Side-chain swaps in a nanobody modelled against a DUF3426 domain

The surface covered by the nanobody lay mostly on β-strands and adjoining loops, where isoleucine, alanine and methionine side chains mixed with glycines, a lysine and an arginine. The target was a DUF3426 domain-containing protein from unclassified Candidatus Omnitrophota, and its sequence may represent a single domain. None of these binders was made or assayed, so every structure and outcome is a prediction.

Target sequence: MDFESFPDIENFQKLPHQVLIKGGVPSYESGKGAELRGIVINNIGNQIGQLRVHLVLFDENRIPVFSTSAVPEPSVLPQGGIGAFMFELKDYPKAIEDHYLYTSWRFQDE

Starting nanobody: QVQLQESGGGLVQPGGSLRLSCAASGRDFSDYDMGWFRQAPGKGREFVASIGAIGGTTDYTDSVKGRFTISRDNAKNTMYLQMNNLKPEDTATYYCARWRLFDSDGKVRLEVHWGQGTQVTVSS

Modelled complex:
Amino acid sequence: MDFESFPDIENFQKLPHQVLIKGGVPSYESGKGAELRGIVINNIGNQIGQLRVHLVLFDENRIPVFSTSAVPEPSVLPQGGIGAFMFELKDYPKAIEDHYLYTSWRFQDE
Amino acid sequence: QVQLQESGGGLVQPGGSLRLSCAASGRDFSDYDMGWFRQAPGKGREFVASIGAIGGTTDYTDSVKGRFTISRDNAKNTMYLQMNNLKPEDTATYYCARWRLFDSDGKVRLEVHWGQGTQVTVSS
Repeated sequence: MDFESFPDIENFQKLPHQVLIKGGVPSYESGKGAELRGIVINNIGNQIGQLRVHLVLFDENRIPVFSTSAVPEPSVLPQGGIGAFMFELKDYPKAIEDHYLYTSWRFQDE
Repeated sequence: QVQLQESGGGLVQPGGSLRLSCAASGRDFSDYDMGWFRQAPGKGREFVASIGAIGGTTDYTDSVKGRFTISRDNAKNTMYLQMNNLKPEDTATYYCARWRLFDSDGKVRLEVHWGQGTQVTVSS
């Protein structure tokens, strides 16, 4: 997703969530960067692959200022499968007020 | 050797109630998040409810919110699903699962265990 198509956090919140995300609150320590970890659950009818978890960070005006992605482990999930993800960011912008997580994926034959 | 064993399933009329139990063997029960999934014939396994390790944060799929209550008793190594106001669409095999994240070789890893399932049938 690019920022022109999704100008604020409310646009991201409208994305469908058939792959469920359960994650902790981001942590930040001076000199160590930010960390966020969690799981994804394939709550869709078929096996999925090309799975990525996307992280978008927002400033105090709810404008997206940074995005990145991670591949969960495992990255191919059968129906009801669970994968783990982590973000570890060394160049984390200091003016972060909020974040949003979403996924991209495709159905993948068995 | 981890075993999760579900119990408490059965046949019930619409509007009825059942309580499912998931007994875990082994140690470190309180370290795991846990949850219930279900699978109807000819359909995929879907998430129903989860409960966090310590502190017990719960989450539910929309179709069961307000009717189902997940809980855990760490002293008994058991998780529960209280299912009230059951509907025919709740008919499925219900599976318990538990998971935790751990660090290995500088990477986050996932440990997942699944139960064998218990049948819930809500007949109209």

Numbering runs sequentially along each chain, without an antibody scheme. At the start, the nanobody's framework residues Phe37, Phe47 and Trp114 together covered target Leu20, Lys22, Ile41 and Ile82, and the Phe47 backbone hydrogen-bonded to target Asn43. CDR2 supplied a salt bridge, and CDR3 made the remaining contacts. Each round modified the best design so far, and swaps were kept only if the variant ranked better.

Round 1, D103V, was predicted to strengthen binding and was kept. This CDR3 position gave up a salt bridge with target Arg37 and packed against target Met86 instead, while binder Leu110 gained contact with target Ala84. Exposed salt bridges often yield little because both charges must shed water, so nonpolar packing was plausibly the better trade.

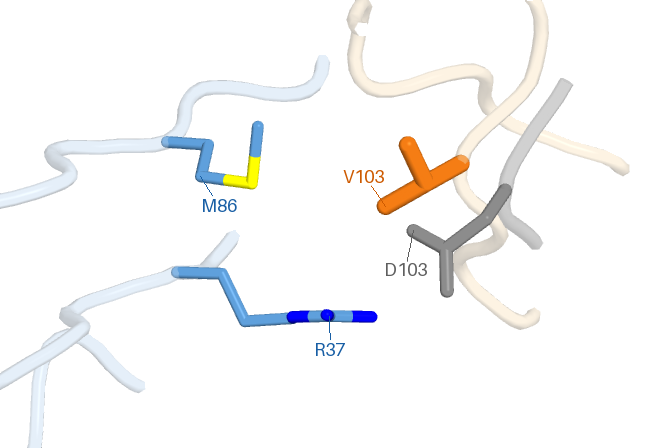
D103V beside target Arg37 and Met86, with the old side chain gray, the new one orange and target residues blue. Dashes in these pictures mark polar contacts in a single prediction; some don't hold up in repeat predictions, and the text doesn't count them.

In round 2, W99D ranked far worse. The CDR3 tryptophan had rested on target Ile39 and Ile82, and with aspartate the nanobody could not be placed reliably. A small charged group was probably a poor substitute for a broad ring over these hydrophobic side chains.

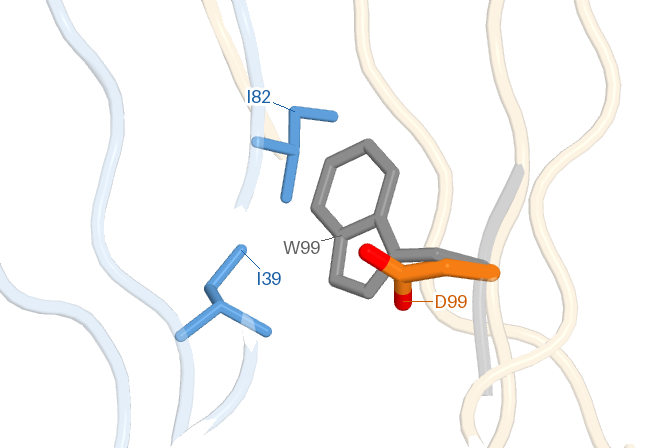
W99D laid onto the earlier design's pose, with target Ile39 and Ile82.

G106V, in round 3, brought a large predicted loss. Both glycine and valine only grazed target Met86, so the contacts did not explain it. The CDR3 loop may have needed a backbone conformation that glycine adopts more easily.

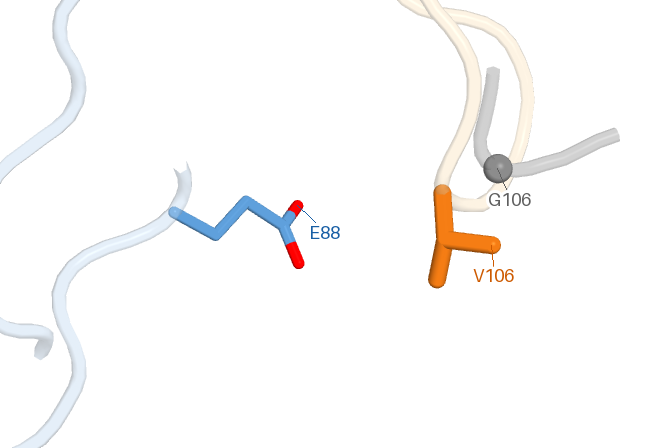
G106V near target Glu88.

The calculation strongly disfavored L101W in round 4. The CDR3 leucine had fitted against target Arg37, Gly38 and Ala84, whereas tryptophan left the binding mode uncertain. A site so close to the target backbone may have lacked room for an indole ring.

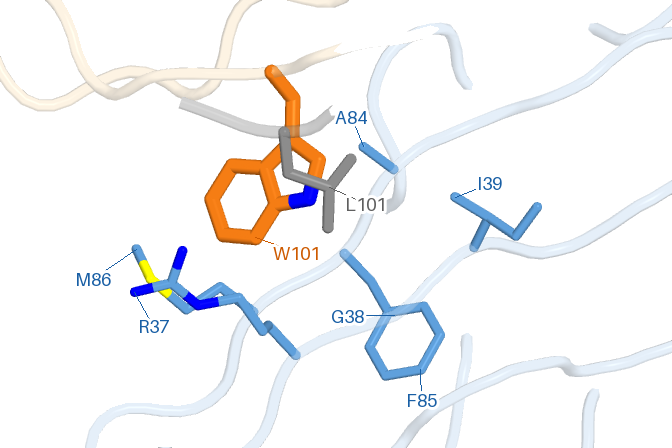
L101W with target Arg37, Gly38, Ile39 and Ala84.

Round 5, D59G, was predicted to weaken binding greatly. The CDR2 aspartate had packed against target Lys22 and formed a salt bridge with it, but glycine hardly reached the lysine. Unlike the pairing given up in round 1, this one was not replaced by packing, and it appeared to matter.

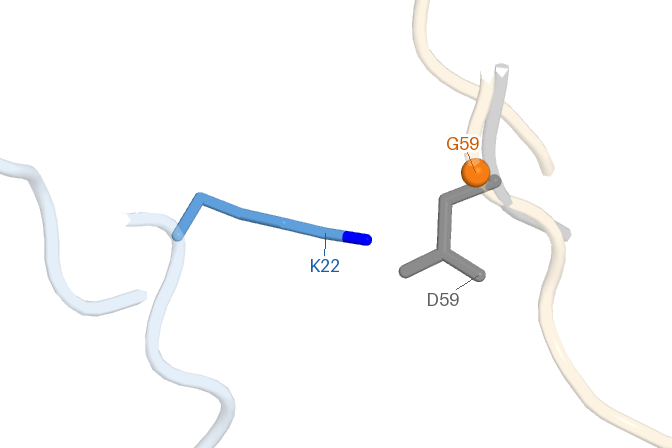
D59G beside target Lys22.

Round 6, L110I, gave a predicted gain and was carried forward. At this CDR3 position, isoleucine retained leucine's contacts with target Ile82 and Ala84 but not with Gly83, and binder Val112 now packed on target Ile82. Branching nearer the backbone may have seated this stretch of the loop better against the strand.

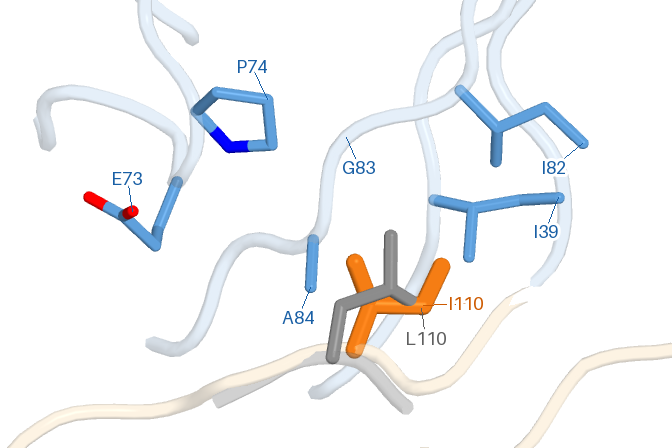
L110I with target Ile82, Gly83 and Ala84.

With V108Y, round 7 ranked far worse. The CDR3 valine had lain across target Ala84, Phe85 and Met86, and no dependable complex emerged with tyrosine. The long aromatic side chain was probably too large for such a close fit.

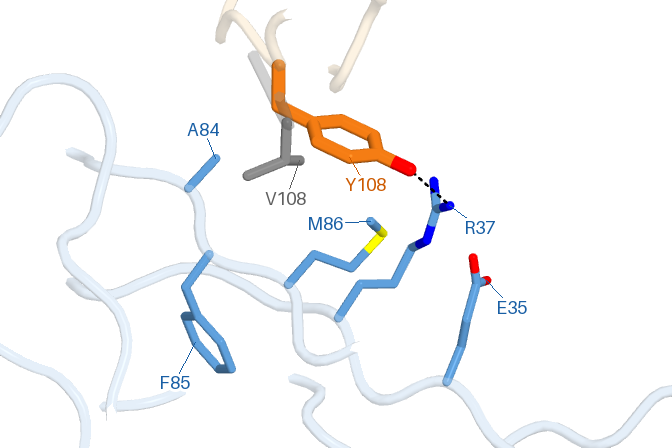
V108Y with target Ala84, Phe85 and Met86.

Round 8 combined D59P, W99R and I110E for a large predicted loss, with no trustworthy placement. The swaps removed the acid facing target Lys22 and put charges where the binder had covered target Ile39, Ile82 and Ala84. Any of them could have been responsible.

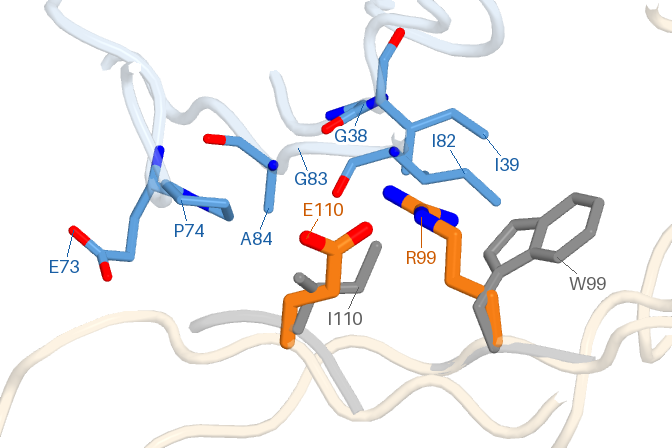
W99R and I110E laid onto the earlier design's pose, with target Ile39, Ile82 and Ala84.

D59E, R109N and I110H were strongly disfavored in round 9, and the binding mode was again unresolved. Binder Arg109 had only brushed target Glu73 and Ala84. Lengthening the acid at target Lys22 or putting polar histidine against target Ile82 seemed likelier causes, though the effects could not be separated.

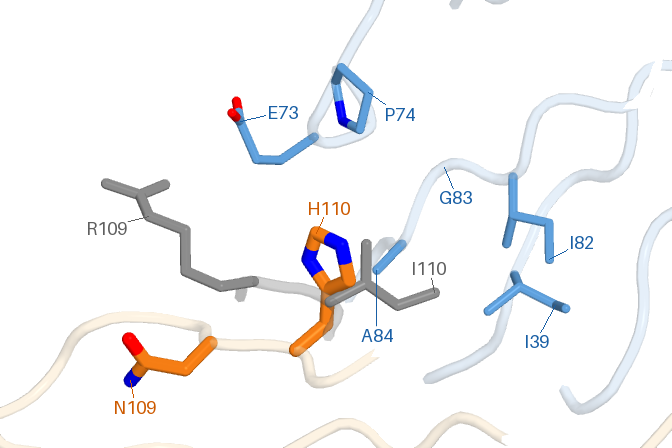
I110H and R109N with target Glu73, Ile82 and Ala84.

In round 10, D59Y was predicted to weaken binding substantially. Tyrosine lost the salt bridge to target Lys22 and found no lasting partner. Binder Phe47 also parted from that lysine, and binder Val103 from target Met86, suggesting that the aspartate helped position the wider interface.

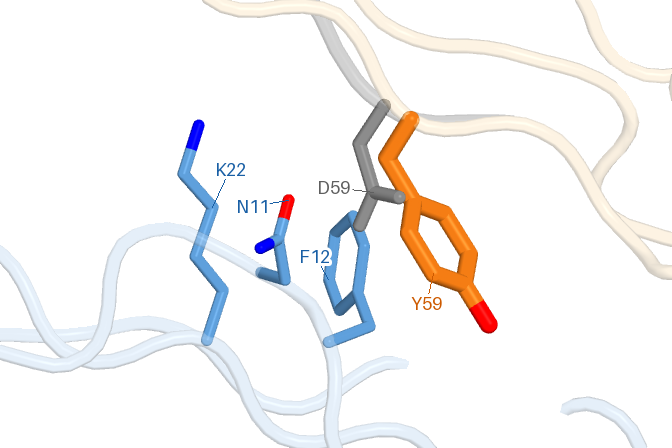
D59Y with target Asn11, Phe12 and Lys22.

Round 11, comprising D59E, G106N and V112W, ranked far worse. Glutamate touched target Lys22 without a salt bridge, asparagine made no persistent contact, and tryptophan stayed on target Ile82. The nanobody shifted, gaining a hydrogen bond from its Thr61 to target Asn43, while its Phe37, Leu101 and Trp114 lost contact with target Ile41, Ala84 and Ile82, respectively. Keeping the negative charge thus did not guarantee the bridge, although no single swap could be blamed.

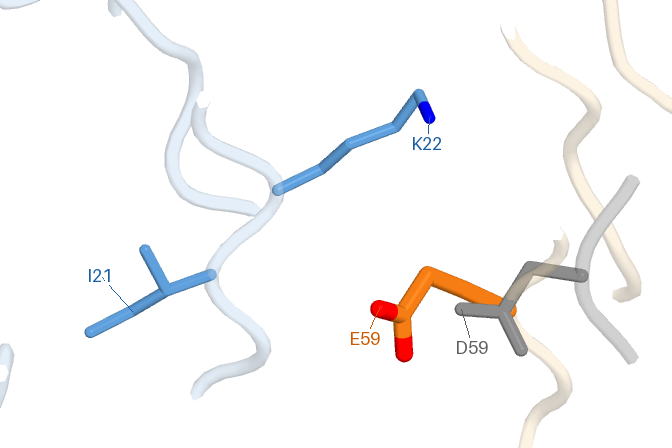
D59E with target Ile21 and Lys22.

A large predicted loss followed L101K, G106P and V108D in round 12, and the model settled on no clear arrangement. Lysine brought positive charge toward target Arg37, aspartate replaced the nonpolar contact with target Ala84, Phe85 and Met86, and proline restricted the loop. Each was a plausible liability.

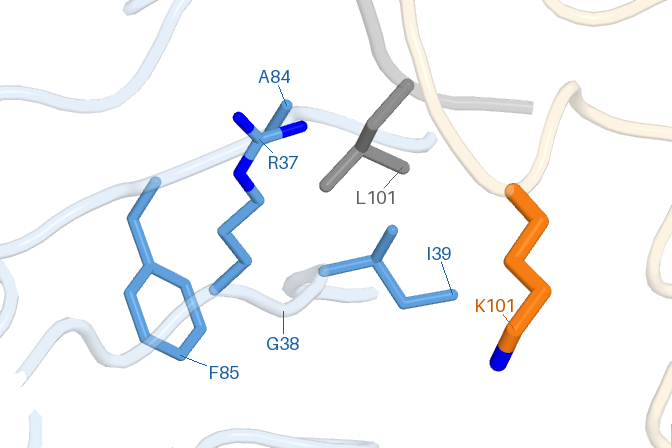
L101K laid onto the earlier design's pose, with target Arg37, Gly38 and Ala84.

In round 13, the calculation strongly disfavored D59W, R109I and I110N, and the nanobody's position was uncertain. Beyond changing the peripheral binder Arg109, the variant removed the charge partner of target Lys22 and offered a polar amide to target Ile82 and Ala84. Either change may have been costly.

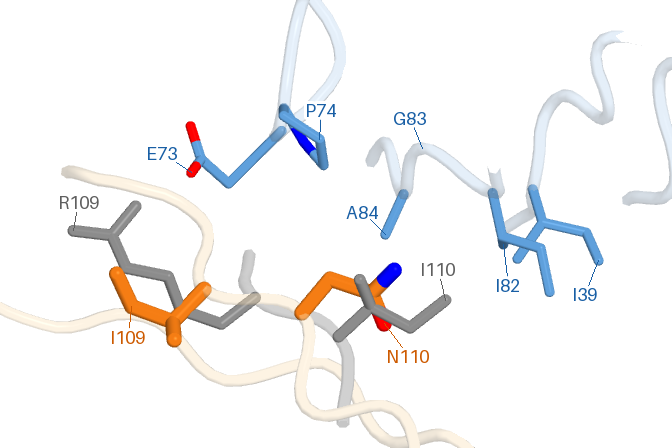
I110N and R109I with target Glu73, Ile82 and Ala84.

S50D, L101I and V108I were together predicted to strengthen binding in round 14, and all were kept. In CDR2, Ser50 had made no consistent contact, whereas aspartate packed against target Lys22 and formed a salt bridge alongside that of binder Asp59. Binder Ile101 preserved the contacts with target Arg37, Gly38 and Ala84, and binder Ile108 those with target Ala84, Phe85 and Met86. The added charge pairing was the most visible change, but subtler improvements in fit could equally have contributed.

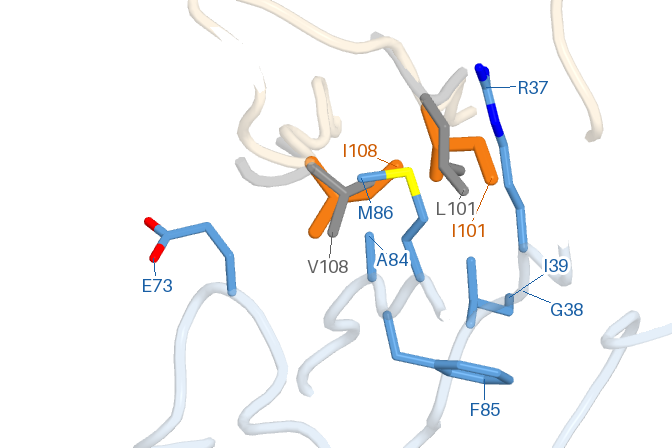
L101I and V108I with target Arg37, Gly38, Ala84, Phe85 and Met86.

Round 15, with V103L, I108F and I110Q, ranked far worse and yielded no convincing complex. The original side chains had covered the target strand from Ile82 to Met86. An aromatic ring at binder position 108 echoed round 7, and glutamine made position 110 polar, but neither effect was isolated.

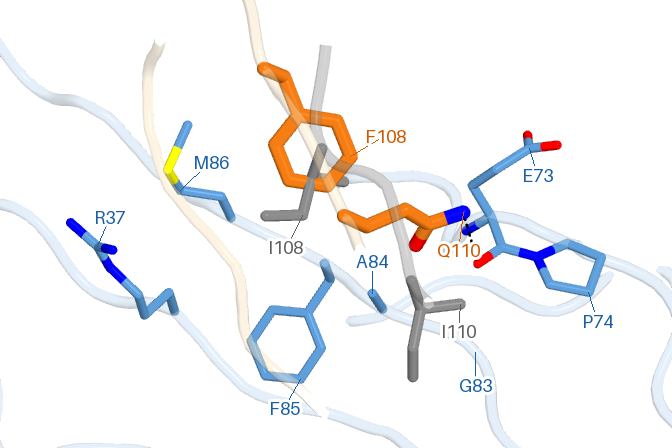
I108F and I110Q with target Gly83, Ala84, Phe85 and Met86.

D50Y, D59Y and R109Y produced a large predicted loss in round 16. Binder Tyr50 still touched target Lys22, Tyr59 met target Phe12, and Tyr109 merely skimmed target Ala84. Binder Ile108 gained contact with target Arg37, while binder Phe47 and Ile101 lost target Lys22 and Gly38, respectively. The lysine was left without its salt bridges, for which aromatic packing apparently did not compensate.

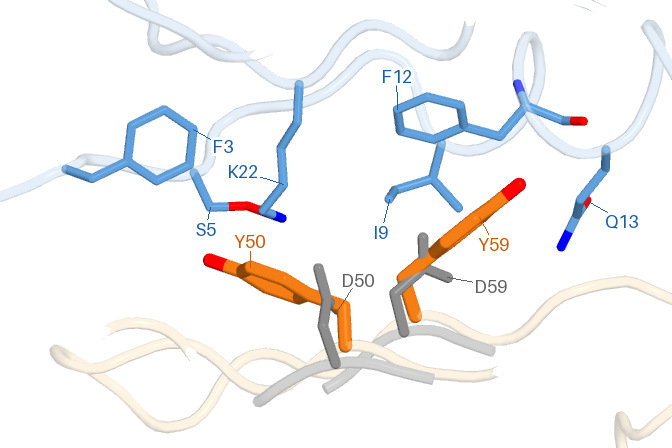
D50Y and D59Y with target Phe12 and Lys22.

V103L alone, in round 17, ranked about the same as the best design so far and was not kept. Leucine held on to target Met86 and also reached target Arg37, while binder Ile101 lost contact with target Gly38. This tolerance suggested that the other swaps drove the loss in round 15.

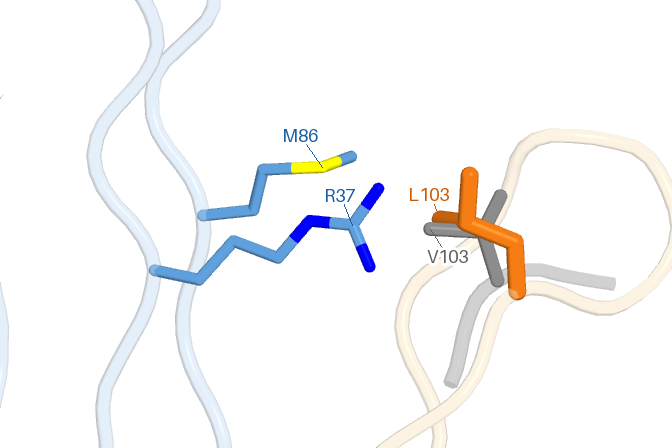
V103L with target Arg37 and Met86.

Round 18, combining D50W, I101S and V112L, was strongly disfavored. Tryptophan packed on target Lys22 without a salt bridge, serine exchanged nonpolar packing for hydrogen bonds to target Arg37, and leucine remained on target Ile82. Binder Asp59 gained packing on the lysine, and binder Phe37 lost target Gly80. The new hydrogen bonds apparently did not offset the lost charge pairing and packing.

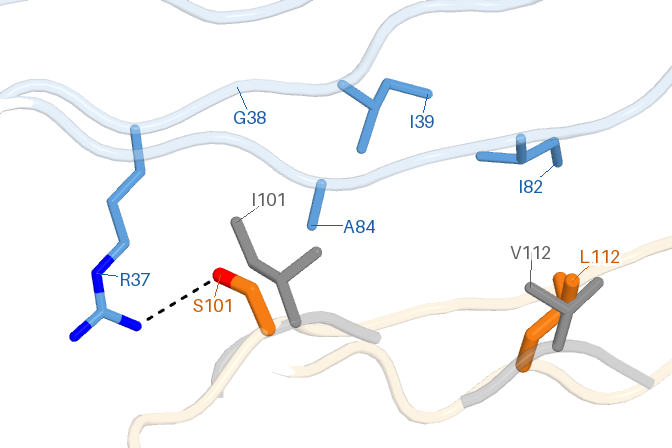
I101S and V112L with target Arg37, Gly38, Ile82 and Ala84.

In round 19, I110M was predicted to weaken binding, though less severely. Methionine touched target Ile82, Gly83 and Ala84, as isoleucine had at this stage, but binder Val112 lost its contact with target Ile82. An unbranched, flexible side chain may have supported the neighboring packing less well.

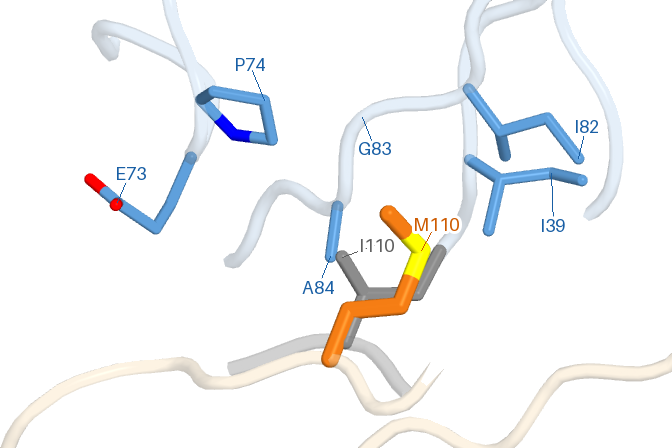
I110M with target Ile82, Gly83 and Ala84.

The best design overall came from round 14 and carried S50D, L101I, D103V, V108I and L110I. It ranked far better than the starting nanobody, and its interface was predicted with confidence.

Final nanobody: QVQLQESGGGLVQPGGSLRLSCAASGRDFSDYDMGWFRQAPGKGREFVADIGAIGGTTDYTDSVKGRFTISRDNAKNTMYLQMNNLKPEDTATYYCARWRIFVSDGKIRIEVHWGQGTQVTVSS

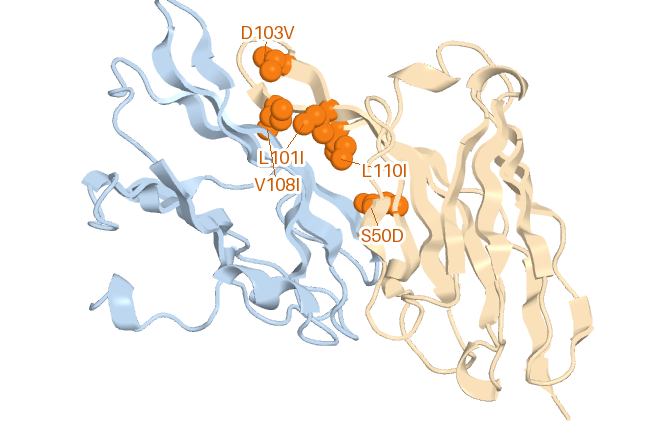
The final complex, with the target pale blue, the binder pale orange and side chains that differ from the start as orange spheres.

Overall, the predictions favored a binder that met target Lys22 with short acidic side chains and covered the nearby strands with close-fitting nonpolar ones. Aspartate at binder position 59 was preferred to every replacement tried, and Asp50 joined it in the best design, although that swap was never assessed alone. Binder Trp99 covered target Ile39 and Ile82, beside the unchanged framework contacts of Phe37 and Phe47.

Along the target strand from Ile82 to Met86, the calculation favored branched aliphatic residues in CDR3: isoleucine at 110, valine or leucine at 103, and isoleucine at 101 and 108, where the original leucine and valine also packed well. It disfavored large rings at binder positions 101 and 108, removal of the acids facing target Lys22, and replacement of binder Gly106 despite its minimal contact. Variants with polar or charged residues at binder positions 99, 101, 108 or 110 also ranked poorly, although most carried other swaps as well.